Mutating a nanobody against a bacterial DUF1064 domain-containing protein

The target is a bacterial DUF1064 domain-containing protein: MSKYFNVKTELHGVTFASQKEAGRYQELLWMQRAGFVRNIELQPRYDLVVNGKKCGFYKADFRYEDAKTGNAVVEDVKNENTRTAVFALKKKLVKALYDIDIVEVY

The starting nanobody, numbered sequentially like the target: QVQLVESGGGSAQPGGSLRLSCAVSGSDFSIIVMGWFRQAPGKQRELVARIESDDGSINYADSVKGRFTISRDNGWNTVYLQSNSLKPEDSAVYYCNVMAVILSRLRVKEYWGQGTQVTVSS

None of these nanobodies has been made or tested, so all structures and binding effects are predictions.

Introduced into the starting nanobody, our first template, R107L is a predicted setback for binding. Arg107 in CDR3 forms a salt bridge with the target's Glu27, although it also lies near the like-charged Arg24. With leucine there, the model cannot place the nanobody reliably. The salt bridge is probably worth more than the repulsion costs.

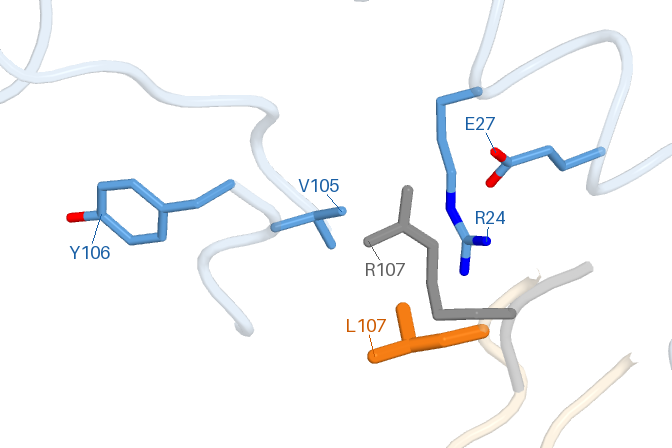
R107L beside the target's Arg24, Glu27, Val105 and Tyr106, with the old side chain gray, the new one orange and target residues blue. Only one of the repeated predictions is pictured each time, with dashes for its possible hydrogen bonds; the discussion ignores those that don't recur across predictions.

By the model's reckoning, the V101E variant is a far weaker binder than the template. Val101 in CDR3 rests against the target's Met31 and Phe36, and the variant has no dependable binding mode. A carboxylate pushed into that greasy patch would give up water without gaining a partner, which likely explains the drop.

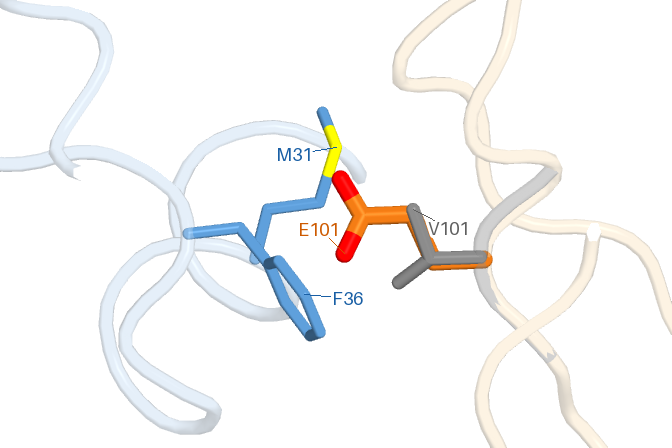
V101E laid onto the earlier design's pose, with the target's Met31 and Phe36.

Under V101I and K109Y together, predicted binding is about the same, and the template stays. Ile101 meets the target's Met31 and Phe36 just as valine does, while CDR3 position 109 makes no lasting contact as lysine or tyrosine. The salt bridge from the binder's Glu52 to the target's Arg33 disappears. Position 101 seems to tolerate a slightly larger hydrophobic residue, though the two effects cannot be separated.

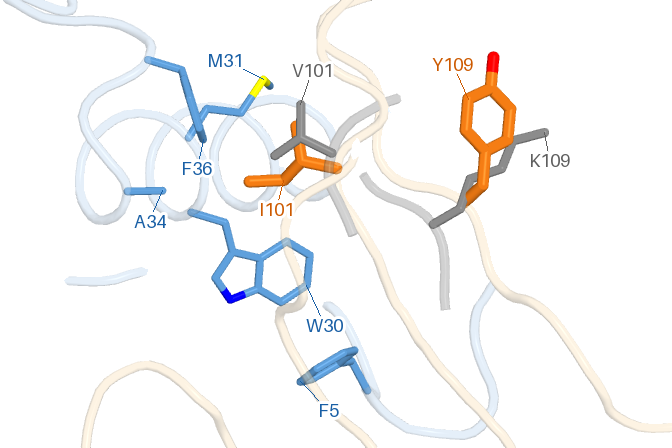
V101I and K109Y, shown with the target's Phe5, Trp30, Met31, Ala34 and Phe36.

The next design carries S30T, which hurts computed binding badly. Ser30 in CDR1 lies against the target's Phe36, and with threonine the complex becomes uncertain. Threonine keeps the hydroxyl but adds a methyl branch close to the backbone. That branch might disturb the loop, but the contacts do not explain so large a loss.

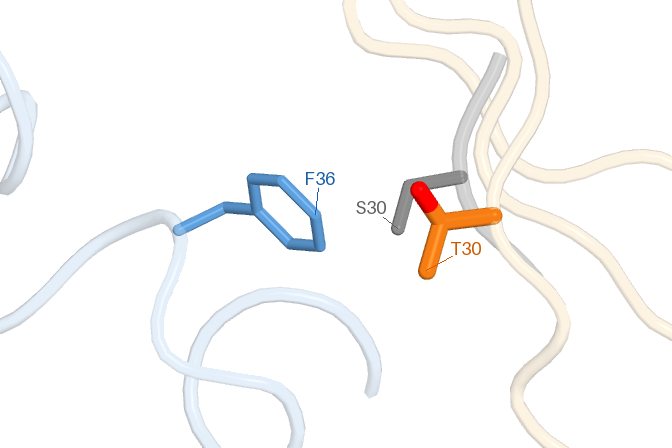
S30T next to the target's Phe36.

D54Q is a predicted improvement, and this design becomes the template. Asp54 in CDR2 both leans on the target's Arg33 and forms a salt bridge with it. Gln54 keeps the contact without the charge pairing, and the binder's Glu110 now reaches the target's Tyr4. Since Glu52 already pairs with Arg33 in the starting design, a longer, neutral neighbor may fit better than another acid.

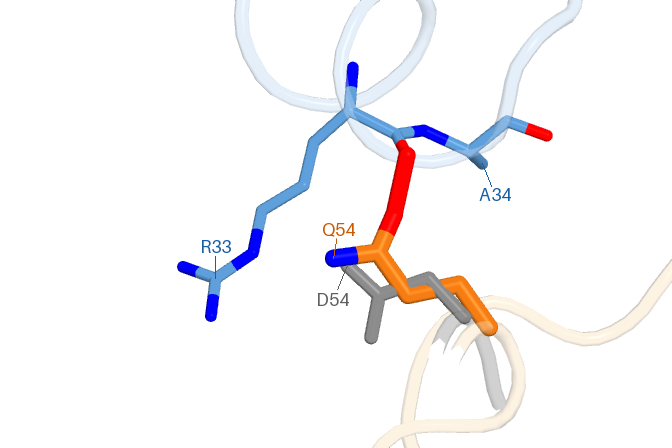
D54Q with the target's Arg33 and Ala34.

With S30F and R50F, the model expects about as good a binder as the template, so neither is kept. Phe30 touches the target's Ala34 as well as Phe36. Arg50 in CDR2 sits against the target's Tyr4 and hydrogen bonds to it, whereas Phe50 trades that bond for contact with both Tyr4 and Phe5.

Elsewhere, the binder's Ile32 gains contact with the target's Trp30, and its Val33 and Gly35 engage Tyr4. However, the binder's Val101, Val108 and Glu110 lose Phe36, Met31 and Tyr4, respectively. Gains and losses appear to cancel, and bulk alone seems not to be the trouble at position 30.

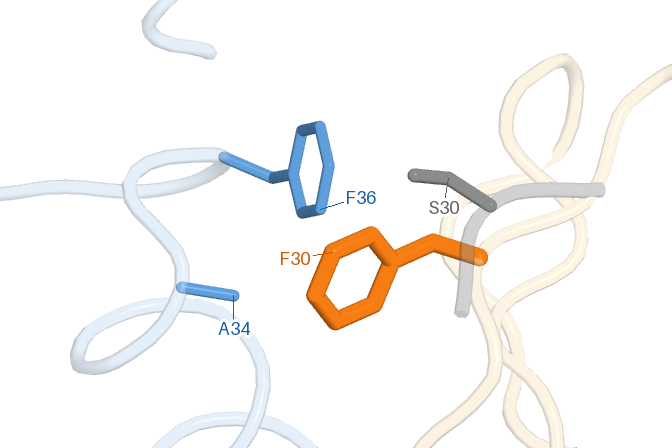
S30F with the target's Ala34 and Phe36.

Under L106I, predicted binding is far worse. The binder's Leu106, in CDR3, makes a backbone hydrogen bond to the target's Arg24 and lays its side chain on Met31. The isoleucine variant cannot be docked with any certainty. The two residues are equally large and similarly greasy, so shape is the likely issue: isoleucine branches nearer the backbone and may upset both interactions.

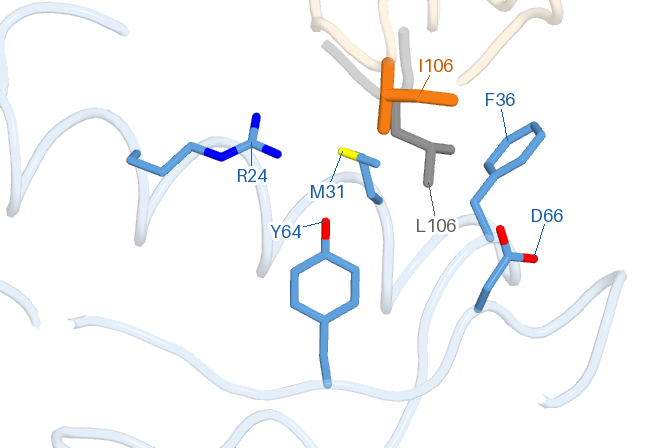
L106I among the target's Arg24, Met31, Phe36, Tyr64 and Asp66.

R107S hurts modelled binding. In this template, Arg107 pairs with the target's Glu27 and also hydrogen bonds to the backbone of the target's Tyr106. Serine only grazes Arg24, Glu27 and Met31. The binder's Val108 loses its backbone hydrogen bond to Glu27, and Glu110 leaves Tyr4. With both leucine and serine falling short, arginine's combination of reach and positive charge looks important.

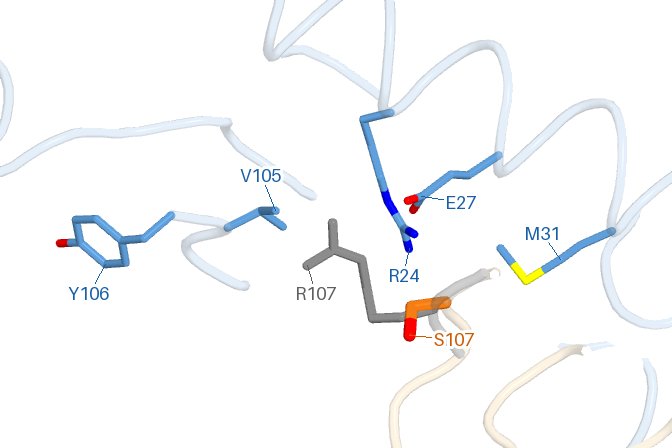
R107S with the target's Arg24, Glu27, Met31, Val105 and Tyr106.

Introduced into the template, I32L is a predicted improvement and is carried forward. Ile32 in CDR1 only brushes the target's Trp30, and Leu32 is similarly light on Trp30 and Ala34. The binder's Leu106 picks up the target's Tyr64, while Glu110 loses Tyr4. The local contacts hardly explain the gain, which may come from a small change in how the loops settle.

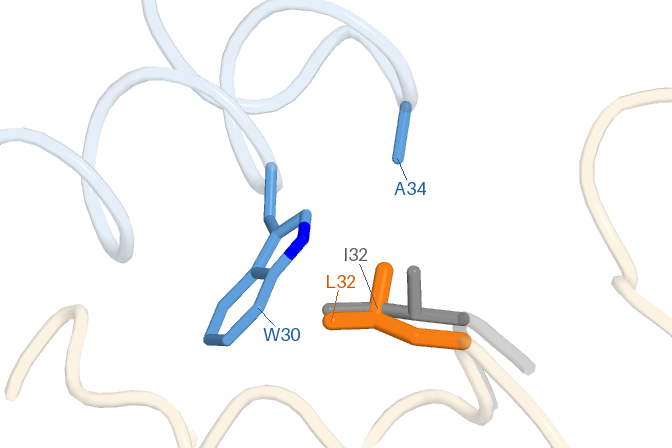
I32L near the target's Trp30 and Ala34.

By the model's reckoning, the design with E52D and L103V is a stronger binder, and it becomes the template. Asp52 in CDR2 keeps the salt bridge to the target's Arg33, and Val103 in CDR3 keeps the contact with Phe36. The binder's Leu106 swaps the target's Tyr64 for Val37. Both mutations shorten a side chain while preserving its chemistry, perhaps allowing a closer fit, but neither can be credited alone.

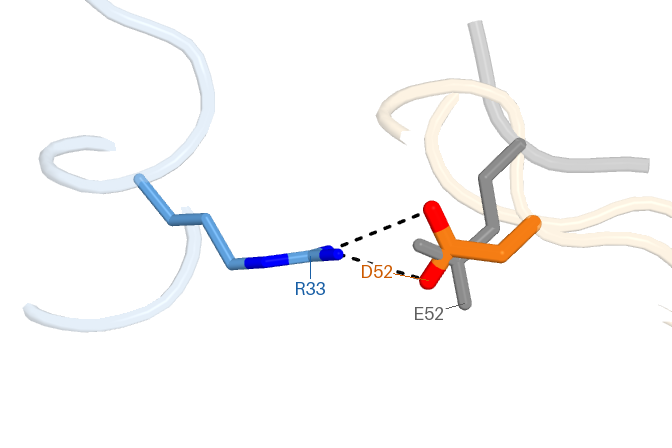
E52D with the target's Arg33.

Under V108L, predicted binding is worse. Val108 in CDR3 nestles against the target's Glu27, Trp30 and Met31, with a backbone hydrogen bond to Glu27. Leucine keeps all of this and also reaches Phe5, so the contacts give no clear reason for the loss. The larger side chain may crowd a spot that valine already fills.

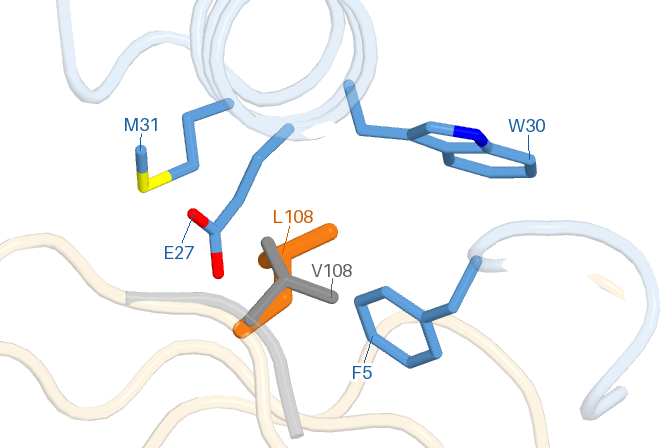
V108L among the target's Phe5, Glu27, Trp30 and Met31.

D52F hurts computed binding severely. The salt bridge from Asp52 to the target's Arg33 is gone, and the phenylalanine finds no stable partner. The binder's Gln54 also loses its contact with the target's Ala34. An aromatic ring can stack on arginine, but this one does not, and the site appears to need the acid.

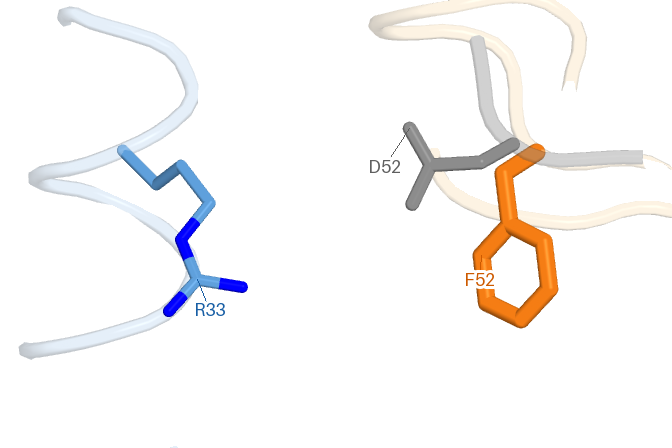
D52F with the target's Arg33.

Q54D with V103L, restoring two starting residues, is a large predicted setback. Asp54 regains its salt bridge to the target's Arg33 but lacks the Ala34 contact that Gln54 makes in this template. Leu103 touches the target's Phe36 as valine does, and the binder's Leu106 loses Val37. The result agrees with the earlier preference for glutamine, though V103L may share the blame.

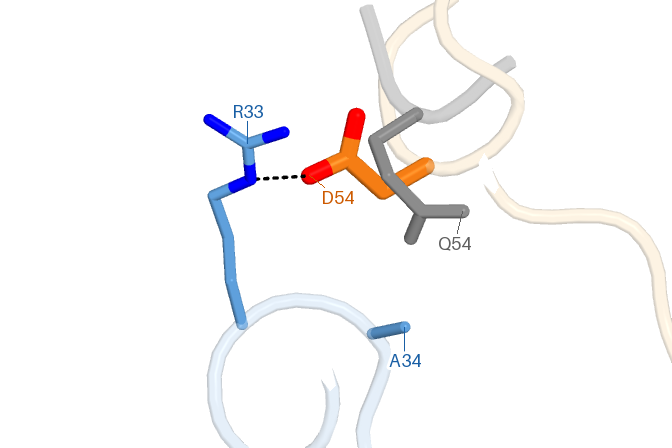
Q54D beside the target's Arg33 and Ala34.

The model rates the design with R50N and R107P a far weaker binder than the template. Arg50 has no steady target contact at this stage, while Arg107 still pairs with the target's Glu27. The variant has no trustworthy placement. Proline removes that charge and constrains the backbone between Leu106 and Val108, both of which hydrogen bond to the target. That makes it the likelier culprit, although R50N is not tested alone.

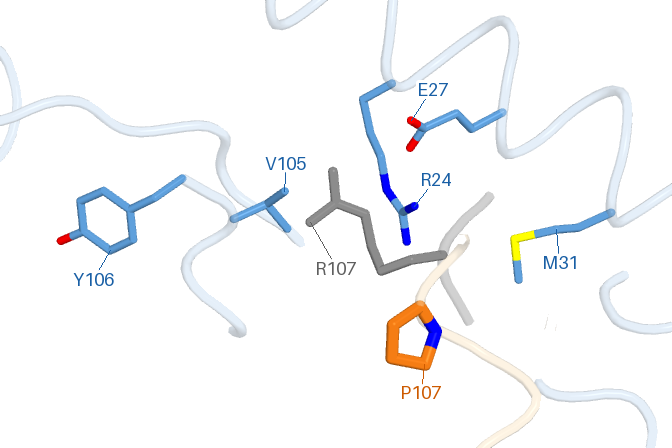
R107P with the target's Arg24, Glu27, Met31, Val105 and Tyr106.

Under R50G and M99L, predicted binding is worse. Gly50 just skims the target's Phe5, where Arg50 has no lasting contact. Met99 in CDR3 lies on the target's Trp30, and Leu99 keeps that contact and adds Met1. The nanobody shifts, bringing its Leu32 onto Trp30 and its Val33 onto Phe5 and Trp30, but pulling Val108 off Trp30. The new contacts apparently do not repay that displacement, and either mutation could be responsible.

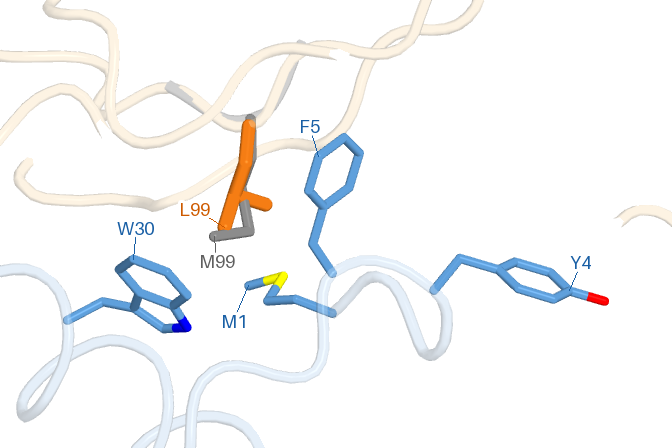
M99L with the target's Met1, Tyr4, Phe5 and Trp30.

Combining L32I and Q54D hurts modelled binding greatly. Ile32 sits more firmly on the target's Trp30 than leucine does, and Asp54 again bridges to Arg33 while giving up Ala34. Meanwhile, the binder's Asp55 loses its own salt bridge to Arg33, and Leu106 loses the target's Asp66. Each mutation undoes an earlier gain. The acids at 54 and 55 may be competing for one arginine.

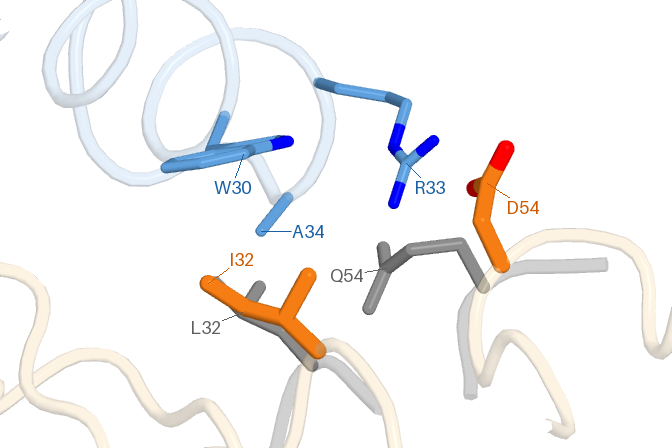
Q54D and L32I with the target's Trp30, Arg33 and Ala34.

N97S is a roughly neutral change for predicted binding and is not adopted. Asn97, at the base of CDR3, makes no steady target contact. Serine touches the target's Phe5, and the binder's Phe37 reaches Tyr4. These additions near the target's N-terminus seem to be worth little.

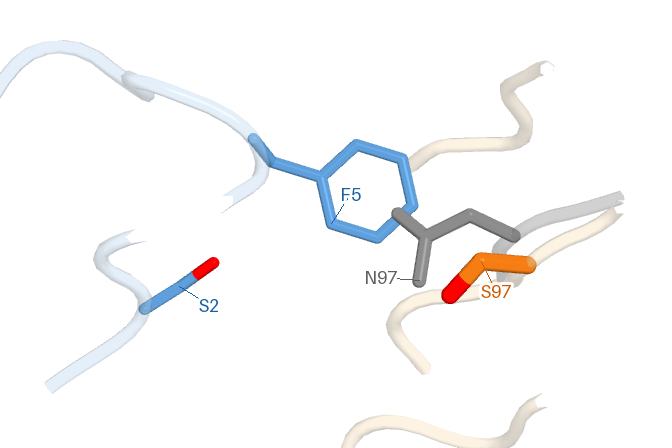
N97S with the target's Ser2 and Phe5.

The best design overall carries I32L, E52D, D54Q and L103V. It is predicted to bind far better than the starting nanobody, with a confidently modelled interface.

Its sequence is: QVQLVESGGGSAQPGGSLRLSCAVSGSDFSILVMGWFRQAPGKQRELVARIDSQDGSINYADSVKGRFTISRDNGWNTVYLQSNSLKPEDSAVYYCNVMAVIVSRLRVKEYWGQGTQVTVSS

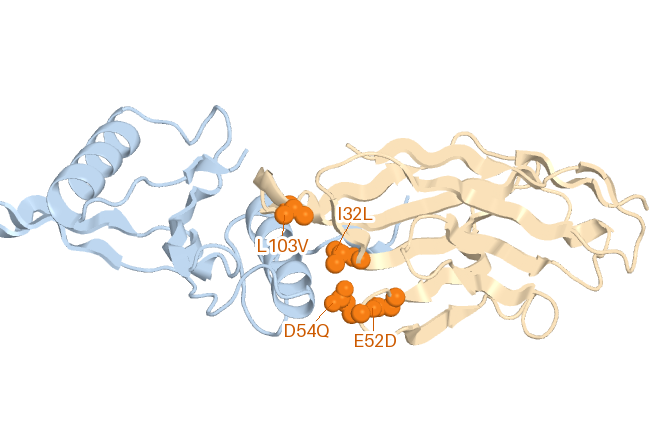
The final complex, with the target pale blue, the binder pale orange and the side chains that differ from the start as orange spheres.

For this target, the predictions favor a hydrophobic CDR3 covering Trp30, Met31 and Phe36. In the binder, that means Met99 on Trp30, valine or perhaps isoleucine at 101 on Met31 and Phe36, and Val103 on Phe36. Leu106 and Val108 each add a nonpolar side chain and a backbone hydrogen bond, to the target's Arg24 and Glu27 respectively. In CDR1, Ser30 meets Phe36, and leucine is preferred at 32 despite making little direct contact.

The predictions also favor charge pairing on either side of that patch. The binder's Arg107 pairs with the target's Glu27, while Asp52 and Asp55 pair with Arg33, with a neutral Gln54 between them.

They argue against an acid at binder position 101 or 54, and against giving up the charge at 52 or 107. Even conservative swaps such as S30T, L106I and V108L are disfavored, and extra contacts with the target's Tyr4 and Phe5 bring no dependable predicted gain.